Client: My target is a Card1 CARF domain-containing protein from the Bacteroidota/Chlorobiota group, possibly just one domain of it: MNEIRYTENWIQLSRSGEFEEAQELYFSKLLPEIIESFQNRFQDSFNNEDMLISILGFSPEPIILTAKAMKPSKHVIVTTGENKAVEEVLQKYLEDGYSIIRLNDESFLEMYKALKEQLILNNHSKIVVDITGGKKSMVASASIFAKDYACKIVYVDFTEYLQELRKPKPGTEVLNIVYNPNTDQPEIKLSE

My starting design is a 63-residue minibinder: NMSEEIKEKFKKLREVAKKIPNEIQRKFLLNLIDDLEDEDLDDEDIMFAIKSLYAFAASLVKQ

The predicted pose of the binder on its target:
């Protein structure tokens, strides 16, 4: 893993309870390097896929990382509410390269229905579903949807965790592919 | 709160998922099953999810 500059400064600010200053340092100094490192490591994880569907929870970083690695031609982000601060970070890094779908609640069925509507609207797209964010019911719904409609499923994980801070160590983020329809589906398709 | 029928269906679903040969996929599905069982979903949504996850797990066991 590439070392991210200012990691020790961020750790010390976090340990001393200087959370606002740590957050400012993270977004201004660490995150740009984390994005570059992640993109360089995982850009080859995507071949013919052109559409990304992400779930927004409280953290914009996994969405930014997957989008920067994949560089989708269409990006839809599903959320249940508004968080202007988080959405400002998304806009800063992704600009106008995405659209947002807002669900009324975190219901399993509303999530599944919304994803199916996106599939219908984009019936020639090869879709990647990023299940890193969101509540358990939305993640379950999106995972089942992705299997049902042969979408690749990814999530952002980490290789090191700072137990004291309850946060991943910057620069240790990884992309896991947990379902690849090109390799995890039967070769014989009797009803297609 | 959860009916005995649904609890038994989750048990059978886990038995299938444990047979998935790929460790990453097996852990992913087992965690997803645990998360789903912990959610406060109505019975219709739970039954749909169980049926879909059973098909998902079965396809990964076979492949």
């Amino acid at each position: 893993m590439n070392e991210i500059r200012y990691t020790e400064n961020w750790i010390q600010l976090s340990r001393s309870g200087e959370f606002e200053e740590a957050q400012e340092l993270y977004f201004s100094k660490l995150l740009p390097e984390i994005i570059e490192s992640f993109q360089n490591r995982f850009q080859d994880s995507f071949n013919n896929e052109d559409m990304l569907i992400s779930i927004l929870g409280f953290s914009p970083e996994p969405i930014i990382l997957t989008a920067k690695a994949m560089k989708p031609s269409k990006h839809v982000i599903v959320t249940t509410g508004e968080n202007k601060a988080v959405e400002e970070v998304l806009q800063k890094y992704l600009e106008d390269g995405y659209s947002i779908i807002r669900l009324n609640d975190e219901s399993f069925l509303e999530m599944y229905k919304a994803l199916k509507e996106q599939l219908i609207l984009n019936n020639h797209s090869k879709i990647v579903v990023d299940i890193t964010g969101g509540k358990k019911s939305m993640v379950a719904s999106a995972s089942i949807f992705a299997k049902d409609y042969a979408c690749k499923i990814v999530y952002v994980d980490f290789t090191e965790y700072l137990q004291e801070l309850r946060k991943p160590k910057p620069g240790t983020e990884v992309l896991n592919i947990v379902y690849n329809p090109n390799t995890d589906q039967p070769e014989i398709k009797l009803s297609e | 709160n959860m009916s005995e029928e649904i609890k038994e269906k989750f048990k059978k679903l886990r038995e299938v998922a444990k047979k998935i040969p790929n460790e990453i996929q097996r852990k992913f599905l087992l965690n997803l099953i645990d998360d789903l069982e912990d959610e406060d979903l109505d019975d219709e949504d739970i039954m749909f999810a169980i049926k879909s996850l059973y098909a998902f797990a079965a396809s990964l066991v076979k492949q």

How does it sit?

Consultant: It binds in the model mainly through its second and third helices. Every structure and effect on binding here is a computational prediction, not a measurement. Residues numbered above 100 are the target's, and the rest are the binder's.

On helix 2, Gln25 hydrogen-bonds to Asp184, Phe28 lies against Ile131 and Val178, Leu32 covers Val139 and Ala140, and Asp35 forms a salt bridge with Lys136. In the following loop, Glu39 meets Lys136 and Ser137, and Leu41 meets Phe108. On helix 3, Phe48 and Ala49 also touch Phe108, Ser52 and Leu53 rest on Ile144, Phe56 sits among Lys147, Ile153 and Tyr179, and Leu60 reaches Tyr179.

Client: Is swapping Leu36 to Arg and Phe48 to Lys likely to hurt the interaction?

Consultant: Yes, it is predicted to hurt, so the starting design remains the running best. Leu36 on helix 2 grazes Ala140, and Phe48 lies against Phe108 and Tyr112. The mutant has no reliable placement on the target. Positive charges plausibly suit these nonpolar surfaces poorly, though neither swap can be blamed alone.

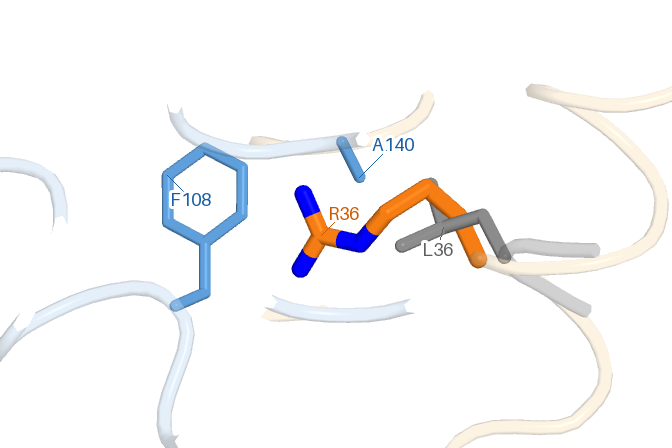
Leu36 to Arg near the target's Phe108 and Ala140, with the old side chain gray, the new one orange and target residues blue. In every panel, a dashed line is a polar contact in that particular model; only those that persist from model to model count as bonds in the text.

Client: Does Phe48 to Leu with Ala49 to Ile retain, exceed or fall short of the running best's binding?

Consultant: It far exceeds it in the prediction and becomes the running best. Leu48 keeps Phe108 and trades Tyr112 for Leu109, while Ile49 brings a larger hydrophobic side chain to Phe108. Elsewhere, Phe28 gains Val139 and both Leu32 and Leu36 gain Lys136, although Glu39 leaves Ser137 and Leu41 leaves Phe108. The pair may fit around Phe108 in a way that seats helix 2 better.

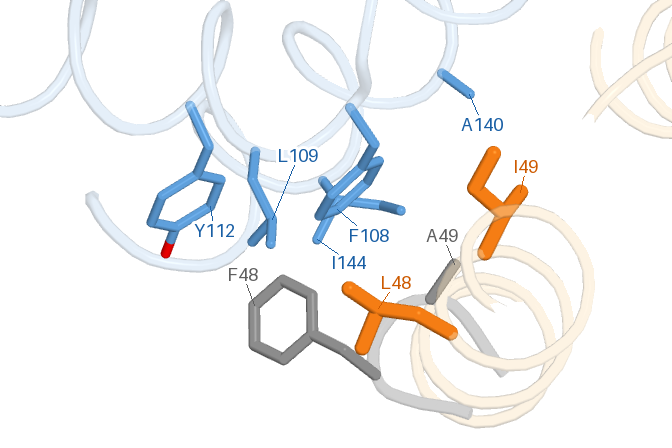
Phe48 to Leu and Ala49 to Ile, with the target's Phe108, Leu109 and Tyr112.

Client: How do Ile24 to Val, Leu36 to Met and Ser59 to Thr alter the interaction?

Consultant: The predicted interaction is greatly diminished. On helix 2, Val24 keeps Asn176 but loses Val178, and Met36 keeps Ala140 but loses Lys136. On helix 3, Thr59 meets Lys147, Asp184 and Gln185, where serine only brushes Lys147. The binder shifts, gaining some contacts but losing Asp35's salt bridge and Leu48's contact with Phe108. Those losses probably outweigh the gains.

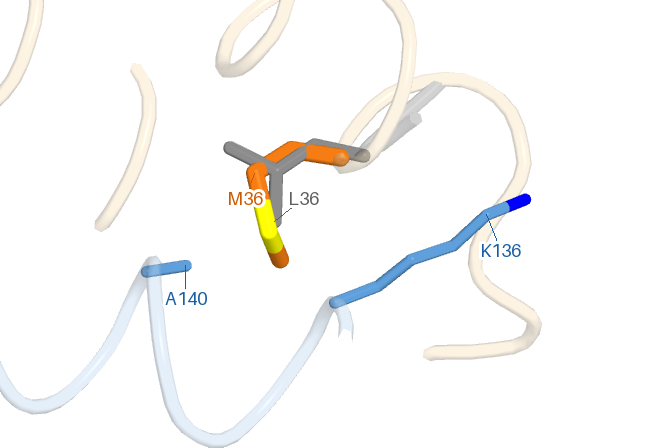
Leu36 to Met beside the target's Lys136 and Ala140, with the old binder laid onto the new pose.

Client: Is Gln25 to Asn likely to hurt?

Consultant: Yes, it is expected to hurt badly. Gln25 hydrogen-bonds to both Asp184 and the backbone of Val178, whereas the mutant cannot be placed with confidence. Asparagine has the same amide on a chain one carbon shorter, which suggests that reach matters here.

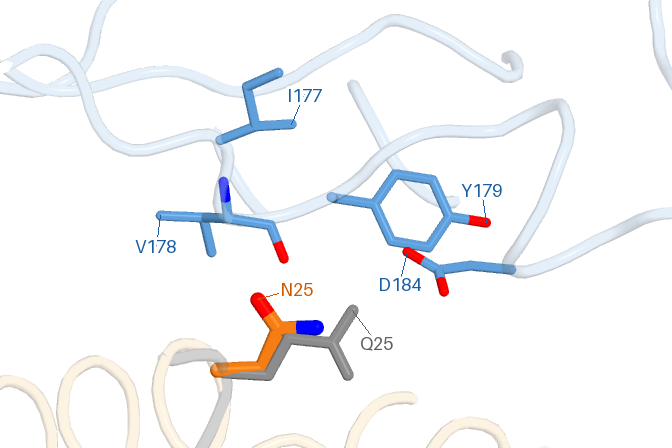
Gln25 to Asn, laid onto the earlier design's pose, with the target's Val178 and Asp184.

Client: How does a mutant with Leu32 to Phe, Asp35 to Glu and Phe56 to Ile compare with the running best?

Consultant: Its computed binding falls far short. In the running best, Leu32 fits against Lys136, Val139 and Ala140, Asp35 pairs with Lys136, and Phe56 spans Ser143, Lys147, Ile153 and Tyr179. The mutant's position is too uncertain to show new contacts. Crowding at 32, altered reach at 35 or the missing ring at 56 could each contribute.

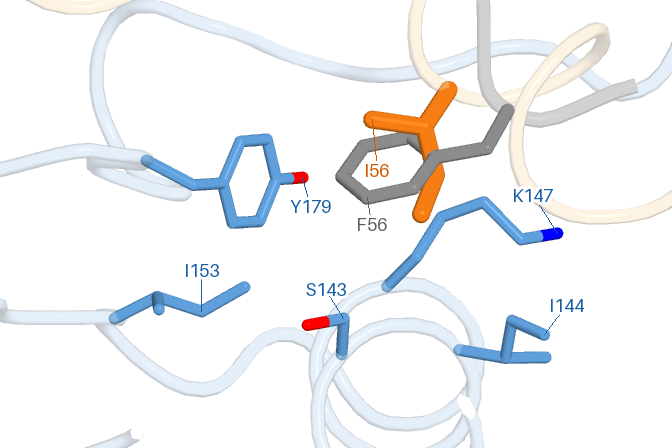
Phe56 to Ile among the target's Ser143, Lys147, Ile153 and Tyr179.

Client: What does Glu39 to Arg do to the interaction?

Consultant: It is sharply diminished in the model. Glu39 lies along Lys136 and hydrogen-bonds to its backbone, while Arg39 hardly reaches it. Leu32 also loses Lys136, and Leu48 loses Leu109. Arginine probably cannot replace glutamate as a hydrogen-bond acceptor, and it puts a positive charge near a lysine.

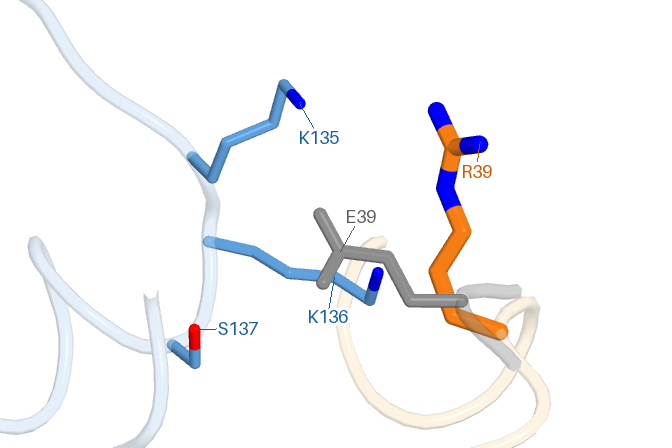
Glu39 to Arg beside the target's Lys135, Lys136 and Ser137.

Client: Would Ser52 to Gly hurt the interaction?

Consultant: No, it is predicted to help greatly, and this mutant becomes the running best. Serine rests on Ile144, which glycine only skims. However, Asp45 on helix 3 now touches Phe108 and hydrogen-bonds to its backbone, and Ile49 gains Ala140. Glycine usually costs helix stability, but removing this side chain may let the helix settle closer.

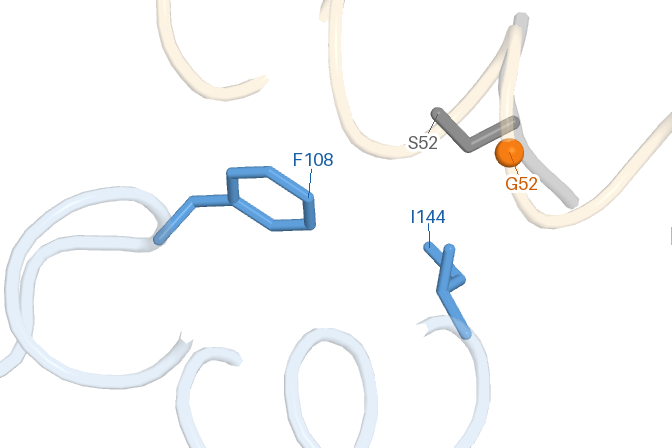
Ser52 to Gly, with the target's Phe108 and Ile144.

Client: With Asn22 to Lys, Asp42 to Ser and Ala55 to Asp, is the running best's binding matched, exceeded or missed?

Consultant: It is exceeded in the prediction, and all three swaps join the running best. Loop residue 22, previously without a steady partner, forms a salt bridge with Asp184. Loop residue 42 stays off the target, residue 55 on helix 3 still only grazes Lys147, and Leu60 loses a contact with Asp184. The new charge pair is a plausible cause, but no mutant isolates it.

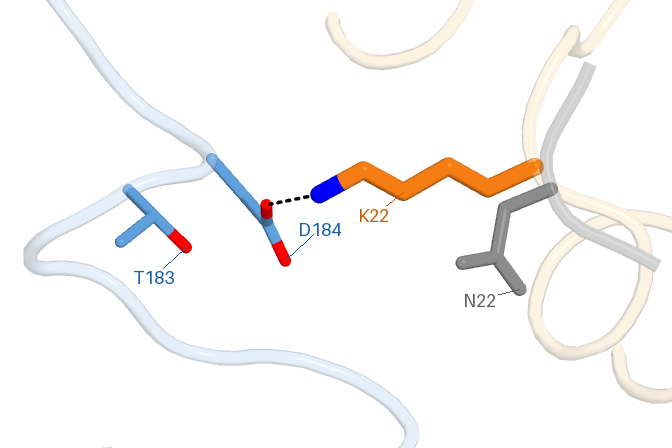
Asn22 to Lys near the target's Thr183 and Asp184.

Client: How do Lys27 to Glu and Ile46 to Leu alter the interaction?

Consultant: They leave the predicted interaction essentially unaltered and are not kept. Neither position, on helices 2 and 3 respectively, steadily touches the target before or after. Asp45 loses its packing against Phe108, apparently at little cost.

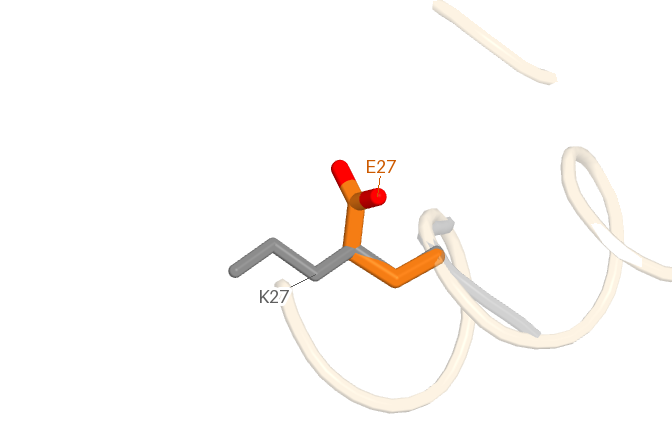
Lys27 to Glu, with no target residue close enough to draw.

Client: Are Leu53 to Phe and Phe56 to Glu likely to hurt?

Consultant: Yes, severely, by the prediction. Phe53 keeps Ile144 and adds Ala140. Glu56 hydrogen-bonds to Ser143 and still meets Lys147, but gives up Ile153 and Tyr179. Ser59 gains a hydrogen bond to Lys147, while Phe28 loses Val139 and Ile49 loses Ser137. Polar bonds seem a poor substitute for the ring's packing, though bulk at 53 may also matter.

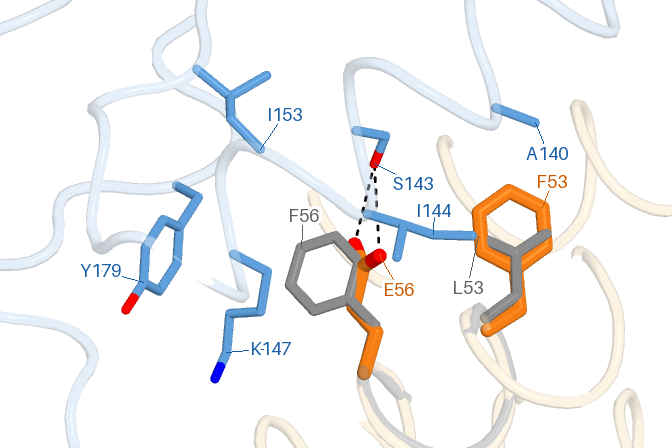
Phe56 to Glu and Leu53 to Phe, with the target's Ser143, Ile144, Lys147 and Tyr179.

Client: Does Val61 to Ala retain, exceed or fall short of the running best's binding?

Consultant: It is expected to retain it, and the running best stands. Neither side chain at this helix 3 position has a lasting target contact, so trimming it probably removes nothing from the interface.

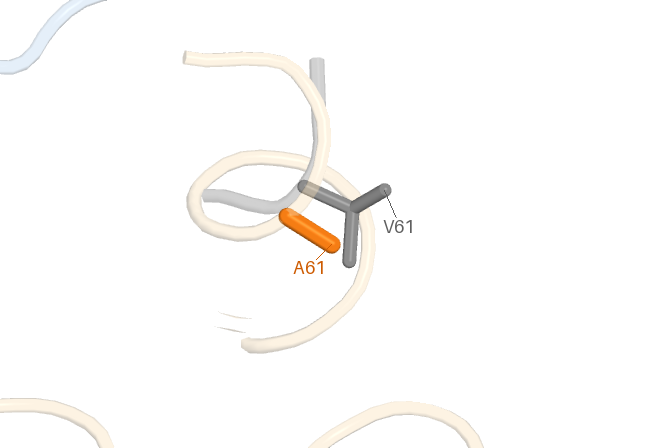
Val61 to Ala, with no target residue within drawing range.

Client: What is the effect of Lys9 to Ala together with Lys27 to Glu and Ile46 to Leu?

Consultant: The modelled interaction is about the same, so none is carried forward. Position 9 on helix 1, like the other two, stays clear of the target either way. Asp45 again stops packing against Phe108.

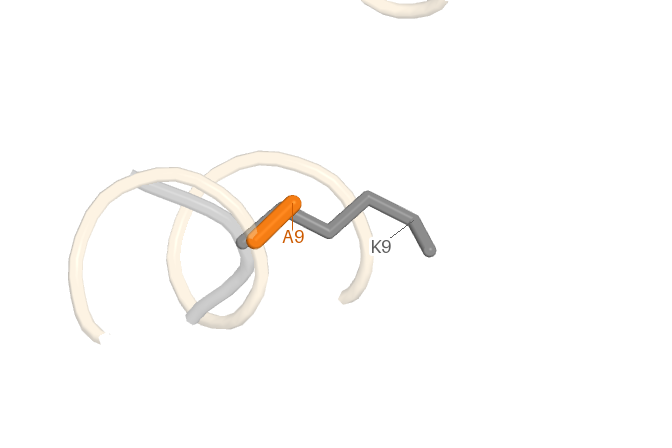
Lys9 to Ala, with no target residue near enough to show.

Client: Would Arg14 to Lys, Lys18 to Glu and Ile46 to Leu hurt?

Consultant: No, predicted binding stays about level, and the running best is unchanged. None of these residues, old or new, holds a target contact, which may be why even a charge reversal on helix 1 is tolerated. Asp45's packing against Phe108 drops out here too.

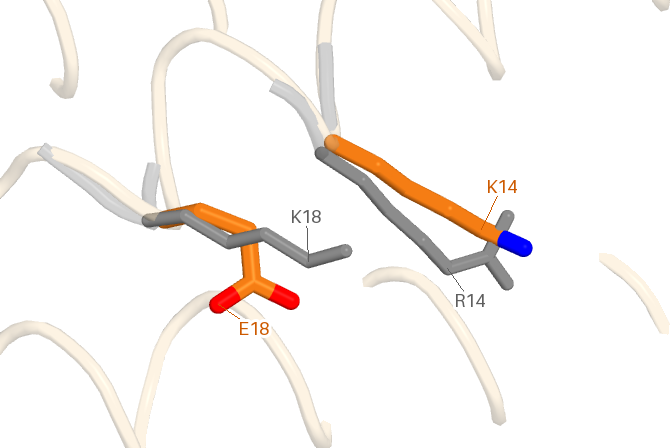
Arg14 to Lys and Lys18 to Glu, with no target residue in range.

Client: How does Asn1 to His with Lys9 to Ala compare with the running best?

Consultant: It retains about the same computed binding and is not adopted. The N-terminus and position 9 have no steady target partner in either design.

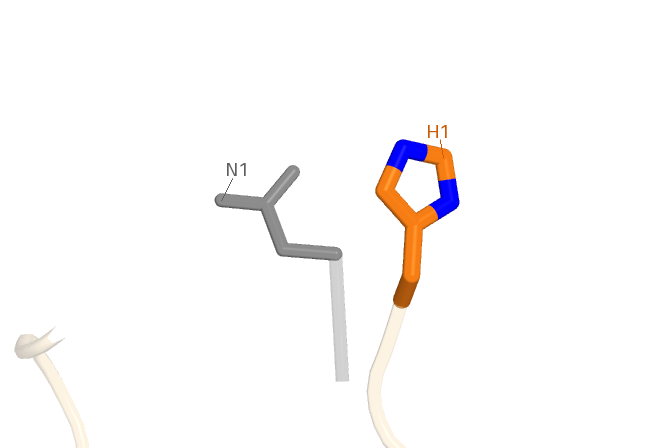
Asn1 to His, with no target residue close enough to appear.

Client: How do Ile24 to Leu, Glu39 to Ser and Gly52 to Gln alter the interaction?

Consultant: The predicted interaction is diminished. Leu24 still touches Asn176, but Ser39 loses glutamate's hold on Lys136. Gln52 presses on Ile144, while Asp45 loses Ser107 and its hydrogen bond to Phe108, and Leu36 loses Ala140. A side chain at 52 may prop the helix away again, but that cannot be separated from the other swaps.

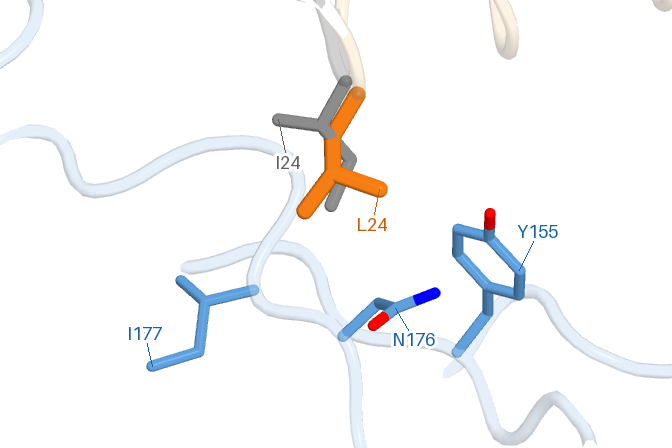
Ile24 to Leu near the target's Tyr155, Asn176 and Ile177.

Client: Are Gln25 to His, Asp43 to Pro and Ile49 to Leu likely to hurt?

Consultant: No, the interaction is predicted to stay much the same, and the running best holds. His25 loses the bond to Val178's backbone but keeps the one to Asp184, perhaps having reach that asparagine lacks. Leu49 meets Phe108, Ser137 and Ala140 as isoleucine does, and position 43, early in helix 3, stays off the target. Helix 2 gains a contact with Ser137 and sheds some others.

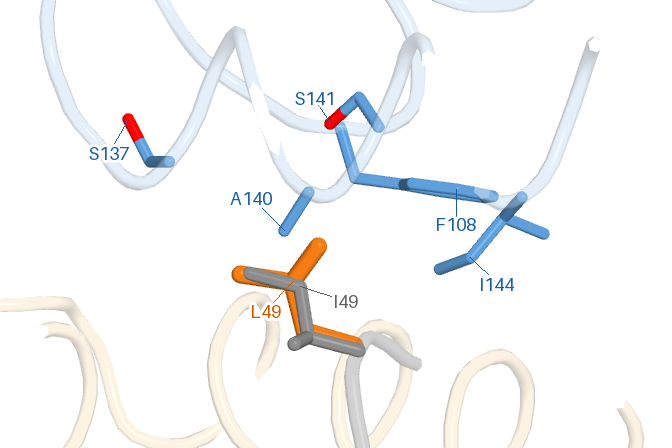
Ile49 to Leu among the target's Phe108, Ser137 and Ala140.

Client: Does Asn1 to His alone retain, exceed or fall short of the running best's binding?

Consultant: It retains it in the model and is not kept. Neither residue engages the target from this end of the chain.

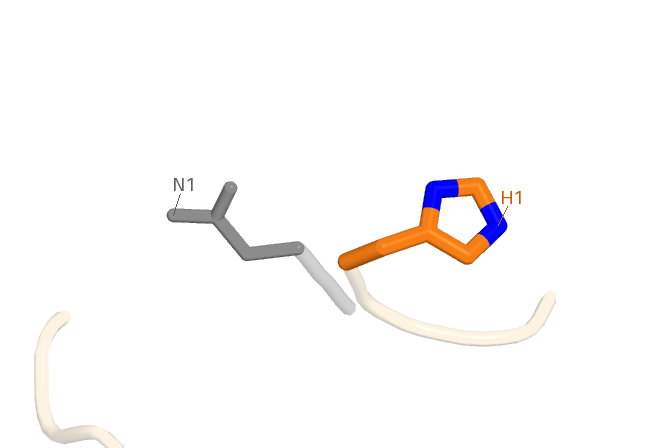
Asn1 to His, with no target residue near enough to draw.

Client: Which design is best overall?

Consultant: The one carrying Asn22 to Lys, Asp42 to Ser, Phe48 to Leu, Ala49 to Ile, Ser52 to Gly and Ala55 to Asp. It has a confidently modelled interface and far better predicted binding than the start: NMSEEIKEKFKKLREVAKKIPKEIQRKFLLNLIDDLEDEDLSDEDIMLIIKGLYDFAASLVKQ

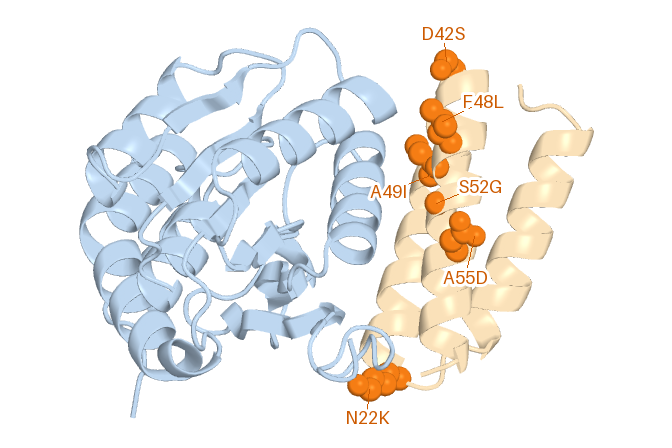
The whole final complex, with the target pale blue, the binder pale orange and side chains that differ from the start as orange spheres.

Client: What does this target want from a binder?

Consultant: The predictions favor a hydrophobic face, with Phe28, Leu32 and Leu36 on helix 2 and Leu53, Phe56 and Leu60 on helix 3. They also favor Leu48 paired with isoleucine or leucine at 49 around the target's Phe108, and glycine at 52 opposite Ile144.

Around that face, they favor Asp35 and Glu39 at Lys136, Asp45 at Phe108's backbone, and a residue at 25 long enough to hydrogen-bond to Asp184, possibly helped by Lys22.

They argue most clearly against asparagine at 25 and arginine at 39. Combined swaps also caution against charges at 36, 48 and 56, losing the ring at 56, and extra bulk at 32, 52 or 53. Swaps confined to positions away from the target make little predicted difference.